Client: The target is a DUF86 domain-containing protein from Halobacteria, possibly just one domain of it: MFENAIQACSDLAQHIATRDFGYDGSTAKEAVRVLYREGVIEEQTMTTLVAAVGFRNVLAHEYGHVDVEEVYETLQTGLTVYDTYSRQIASWVRDE

The starting design is a 63-residue minibinder: MSPLSKKIGKKVVKIVKKAGSDSSKLAKLIIEEIEENEDLSEDEVAQLILGSIYLWAEAVAEQ

Predicted complex (target, then binder):
């Protein structure tokens, strides 16, 4: 579930960044940073998602030799990053 | 965090089913639904986005 939710957030960021801001790269981290740069999401949301994308990449490639689990659990206790992200995008879509 | 309304829940299910296992398509369908439904409030749009992410992630995980 975490893996798939991060992928969905990443592809949403990539879709918006490409369509509305001319992003022509391919990395999820940079797409999220574009949303912050353009004012779609706040700095904390960007930082949390970039960290989550990096953690997912480590799990996919090198299982568990870095103790990022504690960092992930701290972010996960908020359970709010997906909610915060969704609300910031919604605010952006409905504002100008 | 509010529970999904029935109206938004129906839209979420439609989006998730249409996306299948394709998260890029999911992203596109979410934005298209928002733009096609200008009457959705900011809170309803937030519910649509969050609900689609969660339901899609859960559906794919059960494959």
């Amino acid at each position: 579930m975490f893996e798939n939710a991060i992928q969905a957030c990443s592809d949403l960021a990539q879709h918006i960044a490409t369509r509305d801001f001319g992003y022509d790269g391919s990395t999820a981290k940079e797409a999220v940073r574009v949303l912050y740069r353009e004012g779609v999401i706040e700095e904390q949301t960007m930082t949390t998602l970039v960290a989550a994308v990096g953690f997912r990449n480590v799990l996919a490639h090198e299982y568990g030799h870095v103790d990022v689990e504690e960092v992930y659990e701290t972010l996960q206790t908020g359970l709010t990053v997906y909610d915060t992200y969704s609300r910031q995008i919604a605010s952006w879509v409905r504002d100008e | 965090m509010s529970p999904l309304s029935k109206k938004i829940g129906k839209k979420v299910v439609k989006i998730v089913k249409k996306a299948g296992s394709d998260s890029s398509k999911l992203a596109k369908l979410i934005i298209e639904e928002i733009e096609e439904n200008e009457d959705l409030s900011e809170d309803e749009v937030a519910q649509l986005i969050l609900g689609s992410i969660y339901l899609w992630a859960e559906a794919v995980a059960e494959q």

Where do they meet?

Consultant: On a mostly helical site. Binder helix 2 lies along target D11, L12, H15, I16 and R19, and the following loop meets target R94. Binder helix 3 covers target N4, A5, A8 and C9, plus the face from Y82 to R94. Each verdict on binding is a prediction from a modeled interface, so structures and outcomes alike are computed, not measured.

Client: Call the running best design the template. The first mutant has K28E and Y54L. K28 rests against target H15, and Y54 against target Y82. How does it fare?

Consultant: It is predicted to be advantageous and becomes the template. Both new residues keep the same partners. Glutamate may suit histidine better than lysine does, or leucine may fit more easily beside Y82, but neither edit is isolated.

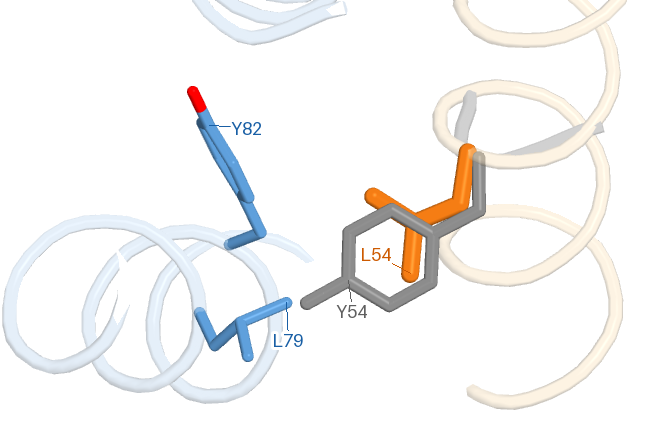
Y54L beside target L79 and Y82, with the old side chain gray, the new one orange and target residues blue. In every panel, a dashed line is a polar contact in that particular model; the text follows the consensus of the predictions, so the two can differ.

Client: What about E42R and I49V? E42 touches target A90, S91 and R94, while I49 lies on target S86, I89 and A90.

Consultant: The pair is predicted to be damaging, so the template stands. R42 trades target R94 for a salt bridge with D95, and V49 reaches only target S86. Lost hydrophobic packing may outweigh the new charge pair.

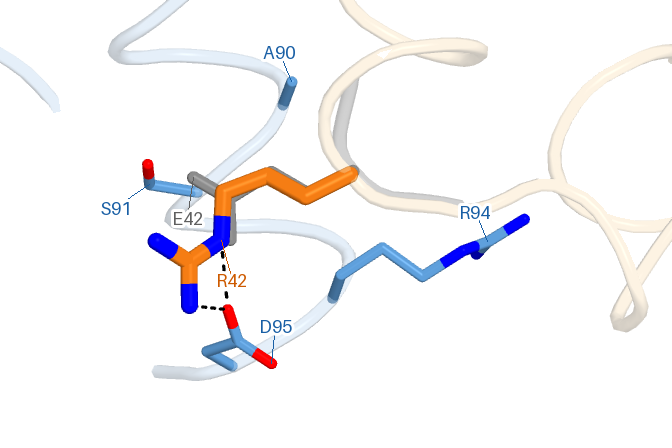
E42R with target A90, S91, R94 and D95.

Client: And A27S with I34V? A27 sits against target D11 and L12, and I34 grazes target V93 and R94.

Consultant: These are predicted to be tolerated, with no gain to carry forward. S27 hydrogen-bonds to the target backbone at D11 and L12, and V34 meets target V93. The cost of burying a hydroxyl may offset its bonds.

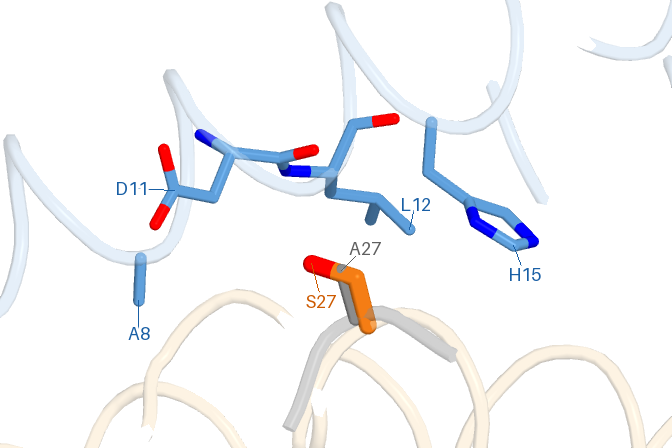
A27S with target A8, D11, L12 and H15.

Client: Take S24E, I31M and E38P. S24 has a backbone hydrogen bond with target D11, I31 covers target L12, H15 and I16, and E38 skims target R94.

Consultant: The predicted effect is neutral, and the template stays. All three keep their contacts, plausibly because a backbone bond needs no particular side chain and methionine is still hydrophobic.

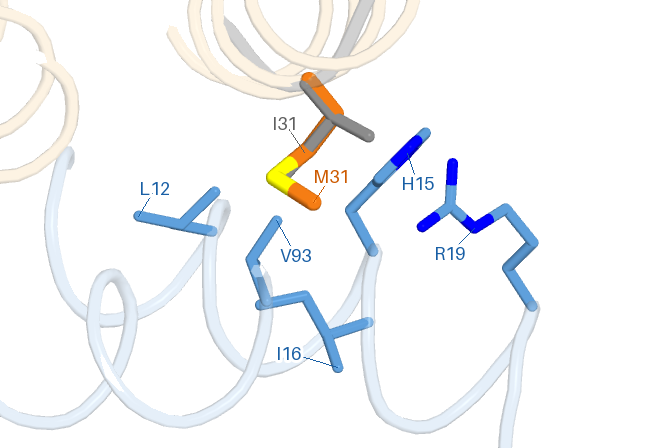
I31M among target L12, H15, I16, R19 and V93.

Client: How about S23Q, E42S and I53Y? S23 hydrogen-bonds to target D11, E42 touches target A90, S91 and R94, and I53 nestles against target A5, A8 and C9.

Consultant: This mutant is predicted to be severely damaging and is dropped. No reliable bound arrangement emerges. Tyrosine may be too bulky where the helices approach so closely, though the other edits could contribute.

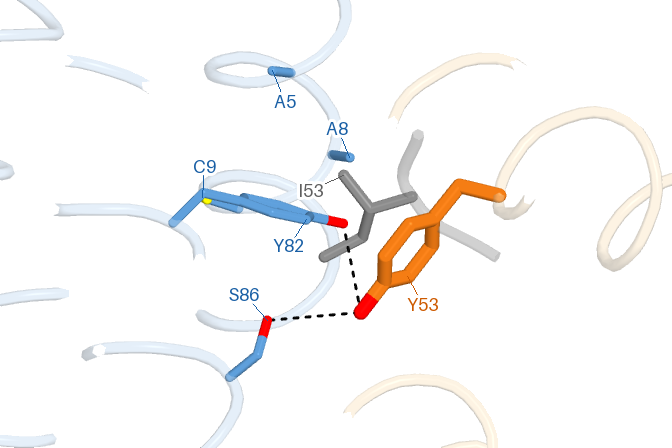
I53Y with target A5, A8, C9, Y82 and S86.

Client: S24E and I31M return, now with E32D. S24 bonds to target D11 and I31 covers target L12, H15 and I16, while E32 has no lasting partner.

Consultant: They are predicted to be tolerated, leaving the template unchanged. M31 keeps the packing and D32 brushes target R19. E24 retains the backbone bond but brings its negative charge near target D11, at no evident net cost.

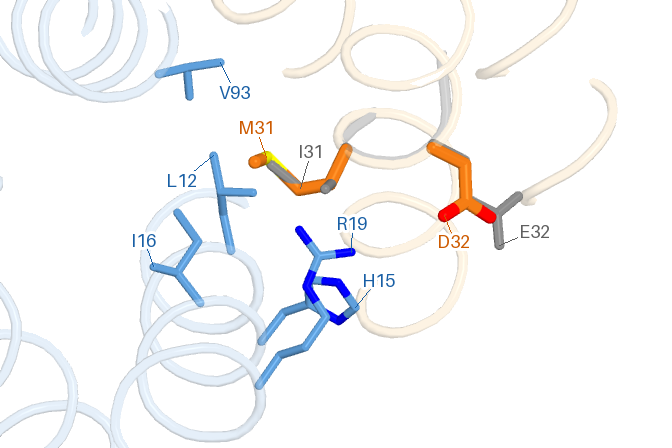
I31M and E32D with target L12, H15, I16, R19 and V93.

Client: What of D43W, A57Y and V60P? D43 forms a salt bridge with target R87, A57 touches target M1, N4 and A5, and V60 meets target N4.

Consultant: The prediction is heavily damaging, so none is kept. The binder cannot be placed with confidence. Losing the salt bridge, crowding position 57 and putting proline in a helix are all plausible causes.

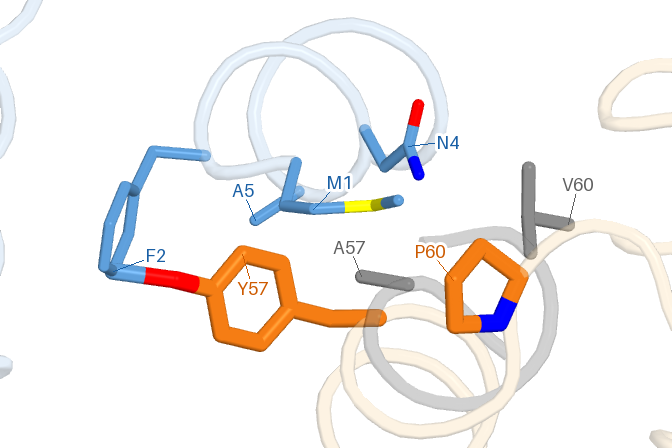
A57Y and V60P with target M1, F2, N4 and A5.

Client: And E38Q with A57L? E38 only skims target R94, and A57 sits against target M1, N4 and A5.

Consultant: This too is predicted to be severely damaging and is discarded, with no dependable model of the complex. Since position 38 accepts proline in an earlier mutant, leucine's bulk at 57 is the likelier cause.

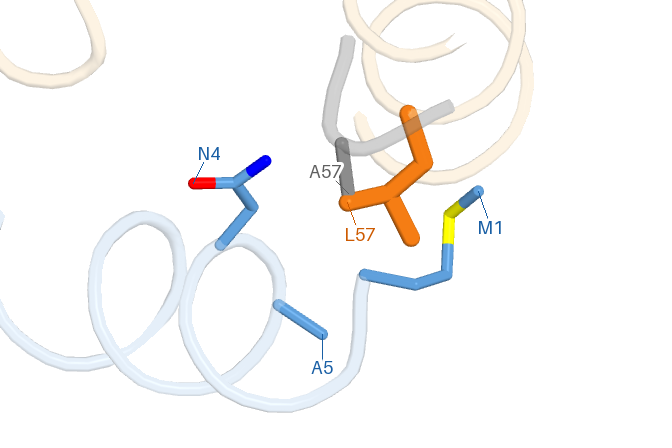
A57L beside target M1, N4 and A5.

Client: Consider L40S, V45Y and I49F. L40 has a backbone hydrogen bond with target R94, V45 touches target A90 and R94, and I49 covers target S86, I89 and A90.

Consultant: Together they are predicted to be strongly damaging, and the template holds. How this mutant would dock is uncertain. Two aromatic rings a turn apart might push helix 3 off the target.

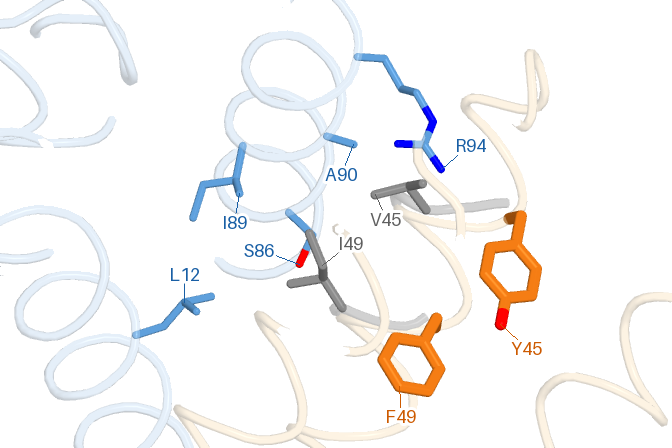
I49F and V45Y laid onto the template's pose, with target L12, S86, I89, A90 and R94.

Client: What about N37Q and V45E? N37 makes a backbone hydrogen bond with target R94, and V45 leans on target A90 and R94.

Consultant: The pair is rejected, as it is predicted to be highly damaging. E45 gains a salt bridge with target R94 but loses the packing, and Q37 disengages. An exposed charge pair probably cannot repay those losses.

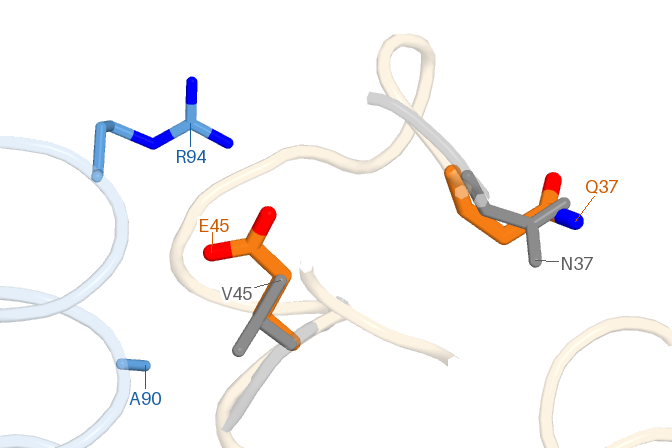
V45E and N37Q with target A90 and R94.

Client: Next are G9E, I31M and L50V. G9 has no steady partner, and I31 covers target L12, H15 and I16. L50 touches target Y82 and D83, with a backbone hydrogen bond to S86.

Consultant: This mutant is predicted to be advantageous, and all three edits join the template. E9 stays off the target, M31 keeps its partners, and V50 sheds only target D83. Since I31M also appears in neutral mutants, the gain may come from valine's fit or from glutamate steadying helix 1. The contacts don't settle it.

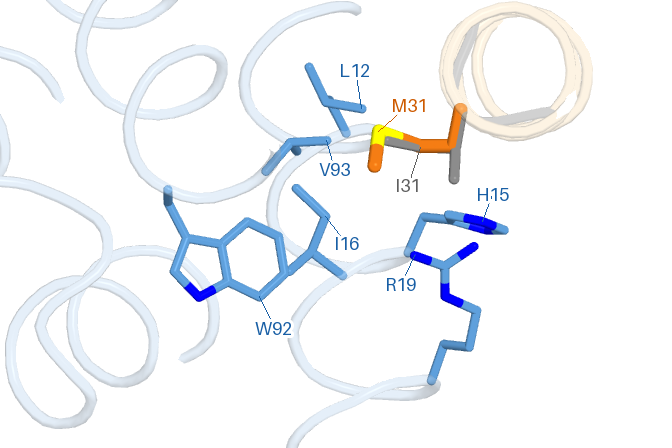
I31M among target L12, H15, I16, R19, W92 and V93.

Client: How do V45M and V60E fare? V45 contacts target A90 and R94, and V60 target N4.

Consultant: They are predicted to be tolerated but aren't adopted. E60 still meets target N4, and M45 adds target V93, while binder N37 loses its bond to target R94. Gains and losses may cancel.

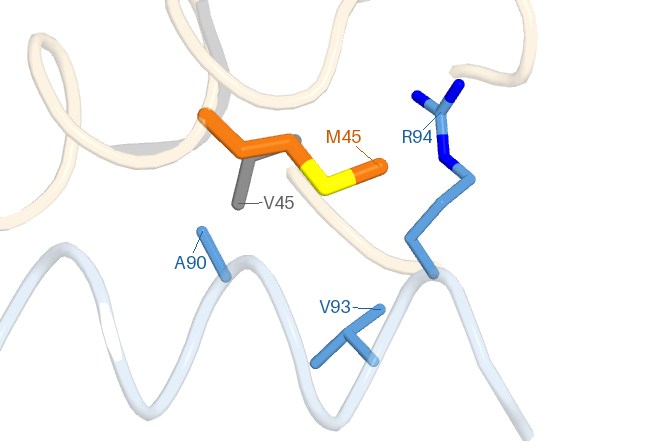
V45M with target A90, V93 and R94.

Client: And S2N with S24E? S2 has no regular contact, and S24 has its backbone bond to target D11.

Consultant: No real change is predicted, so the template remains. Binder N2 stays unengaged and E24 keeps the bond, again suggesting that this side chain matters little.

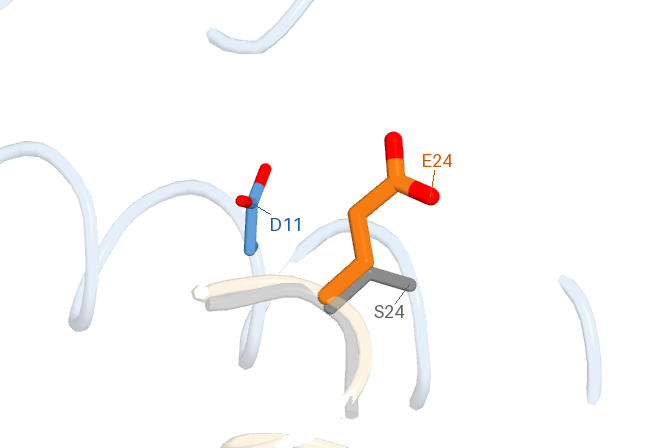
S24E beside target D11.

Client: What about M1L, K7R and A46G? Binder M1 and K7 lack stable contacts, while A46 rests on target R87.

Consultant: The set is predicted to be tolerated and isn't retained. L1 reaches target D83, whereas G46 leaves target R87 and just grazes S86 and A90. One contact may compensate for the other.

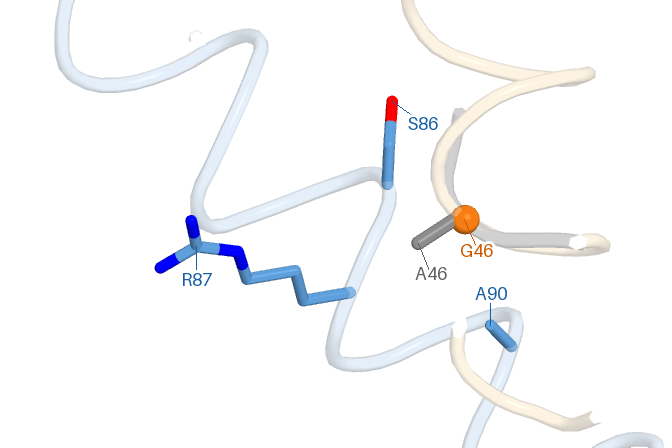
A46G with target S86, R87 and A90.

Client: Take S2N, V13D and E58V. S2 and V13 make no steady contact, and E58 brushes target M1.

Consultant: Neutral is the prediction, with the template unchanged. Only V58 engages, settling against target M1. Contact with a chain end, which is often mobile, may be worth little.

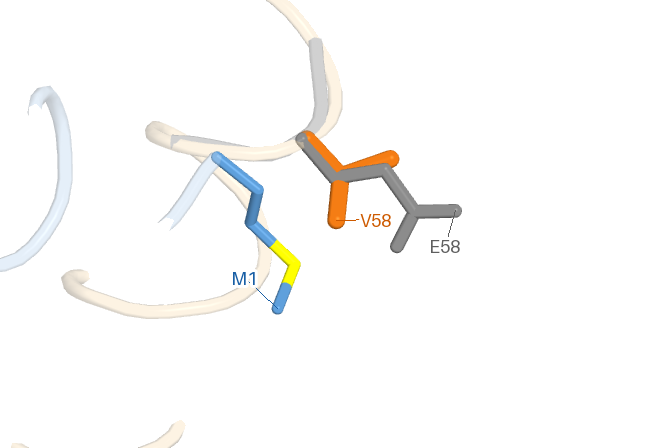
E58V beside target M1.

Client: How about S23V, E28Q and E58Y? S23 hydrogen-bonds to target D11, E28 lies against target H15, and E58 brushes target M1.

Consultant: These are predicted to be strongly damaging and are set aside. V23 touches target Q7, A8 and D11 but loses the hydrogen bond, while Q28 and Y58 keep similar contacts. The missing hydroxyl is a likely cause, though the lost charge at 28 could matter too.

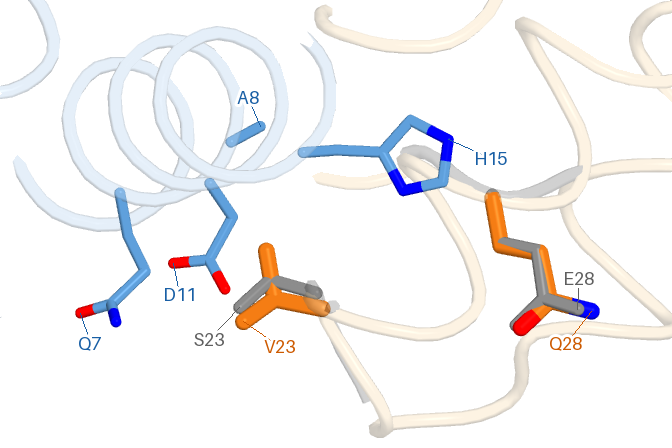
S23V and E28Q with target Q7, A8, D11 and H15.

Client: And E28G, D43E and A57I? E28 meets target H15, D43 pairs with target R87, and A57 touches target N4 and A5.

Consultant: This mutant is predicted to be severely damaging, so the template stands. E43 keeps the salt bridge, but G28 nearly loses target H15. I57 contacts target M1, N4 and A5, while binder I53 loses target A5 and C9, and binder L54 loses target Y82. That suggests isoleucine wedges helix 3 away.

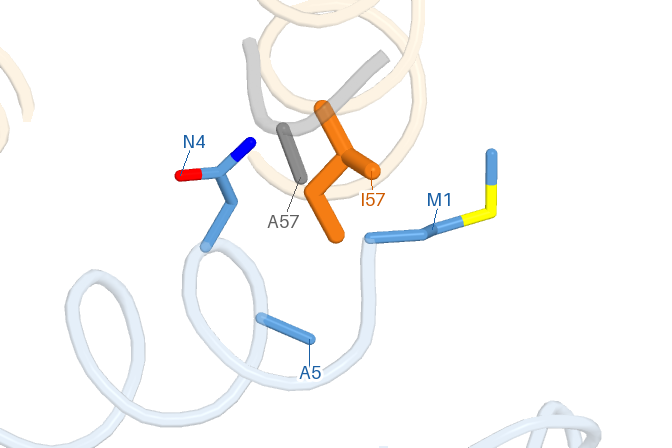
A57I with target M1, N4 and A5.

Client: Which design is best overall?

Consultant: The template carrying G9E, K28E, I31M, L50V and Y54L. It has a confidently modeled interface and is predicted to be far better than the start: MSPLSKKIEKKVVKIVKKAGSDSSKLAELIMEEIEENEDLSEDEVAQLIVGSILLWAEAVAEQ

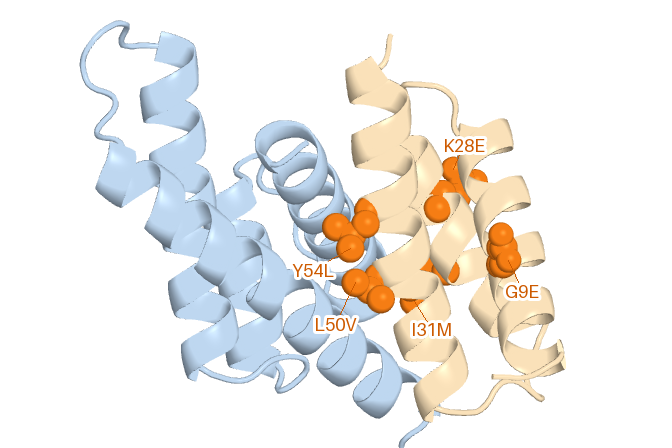
The final complex, with the target pale blue, the binder pale orange and side chains that differ from the start as orange spheres.

Client: So what does this target want from a binder?

Consultant: The predictions favor a closely fitting, nonpolar face on binder helix 3. That means V45 or methionine against target A90 and R94, I49 on target S86 and I89, V50 and L54 at target Y82, and I53 over target A5, A8 and C9. Position 57, facing target N4 and A5, appears to need something as small as alanine.

On binder helix 2, they favor serine at 23 for target D11, glutamate at 28 beside target H15, and methionine or isoleucine at 31 over target L12 and I16. The best design also keeps salt bridges from E35 and D43 to target R19 and R87, and its loop's backbone bonds to target R94.

Because the edits come in groups, rules for single positions are inferences. Still, the predictions argue against enlarging binder 57, putting aromatics at 45, 49 or 53, and trading hydrophobic packing for a new salt bridge.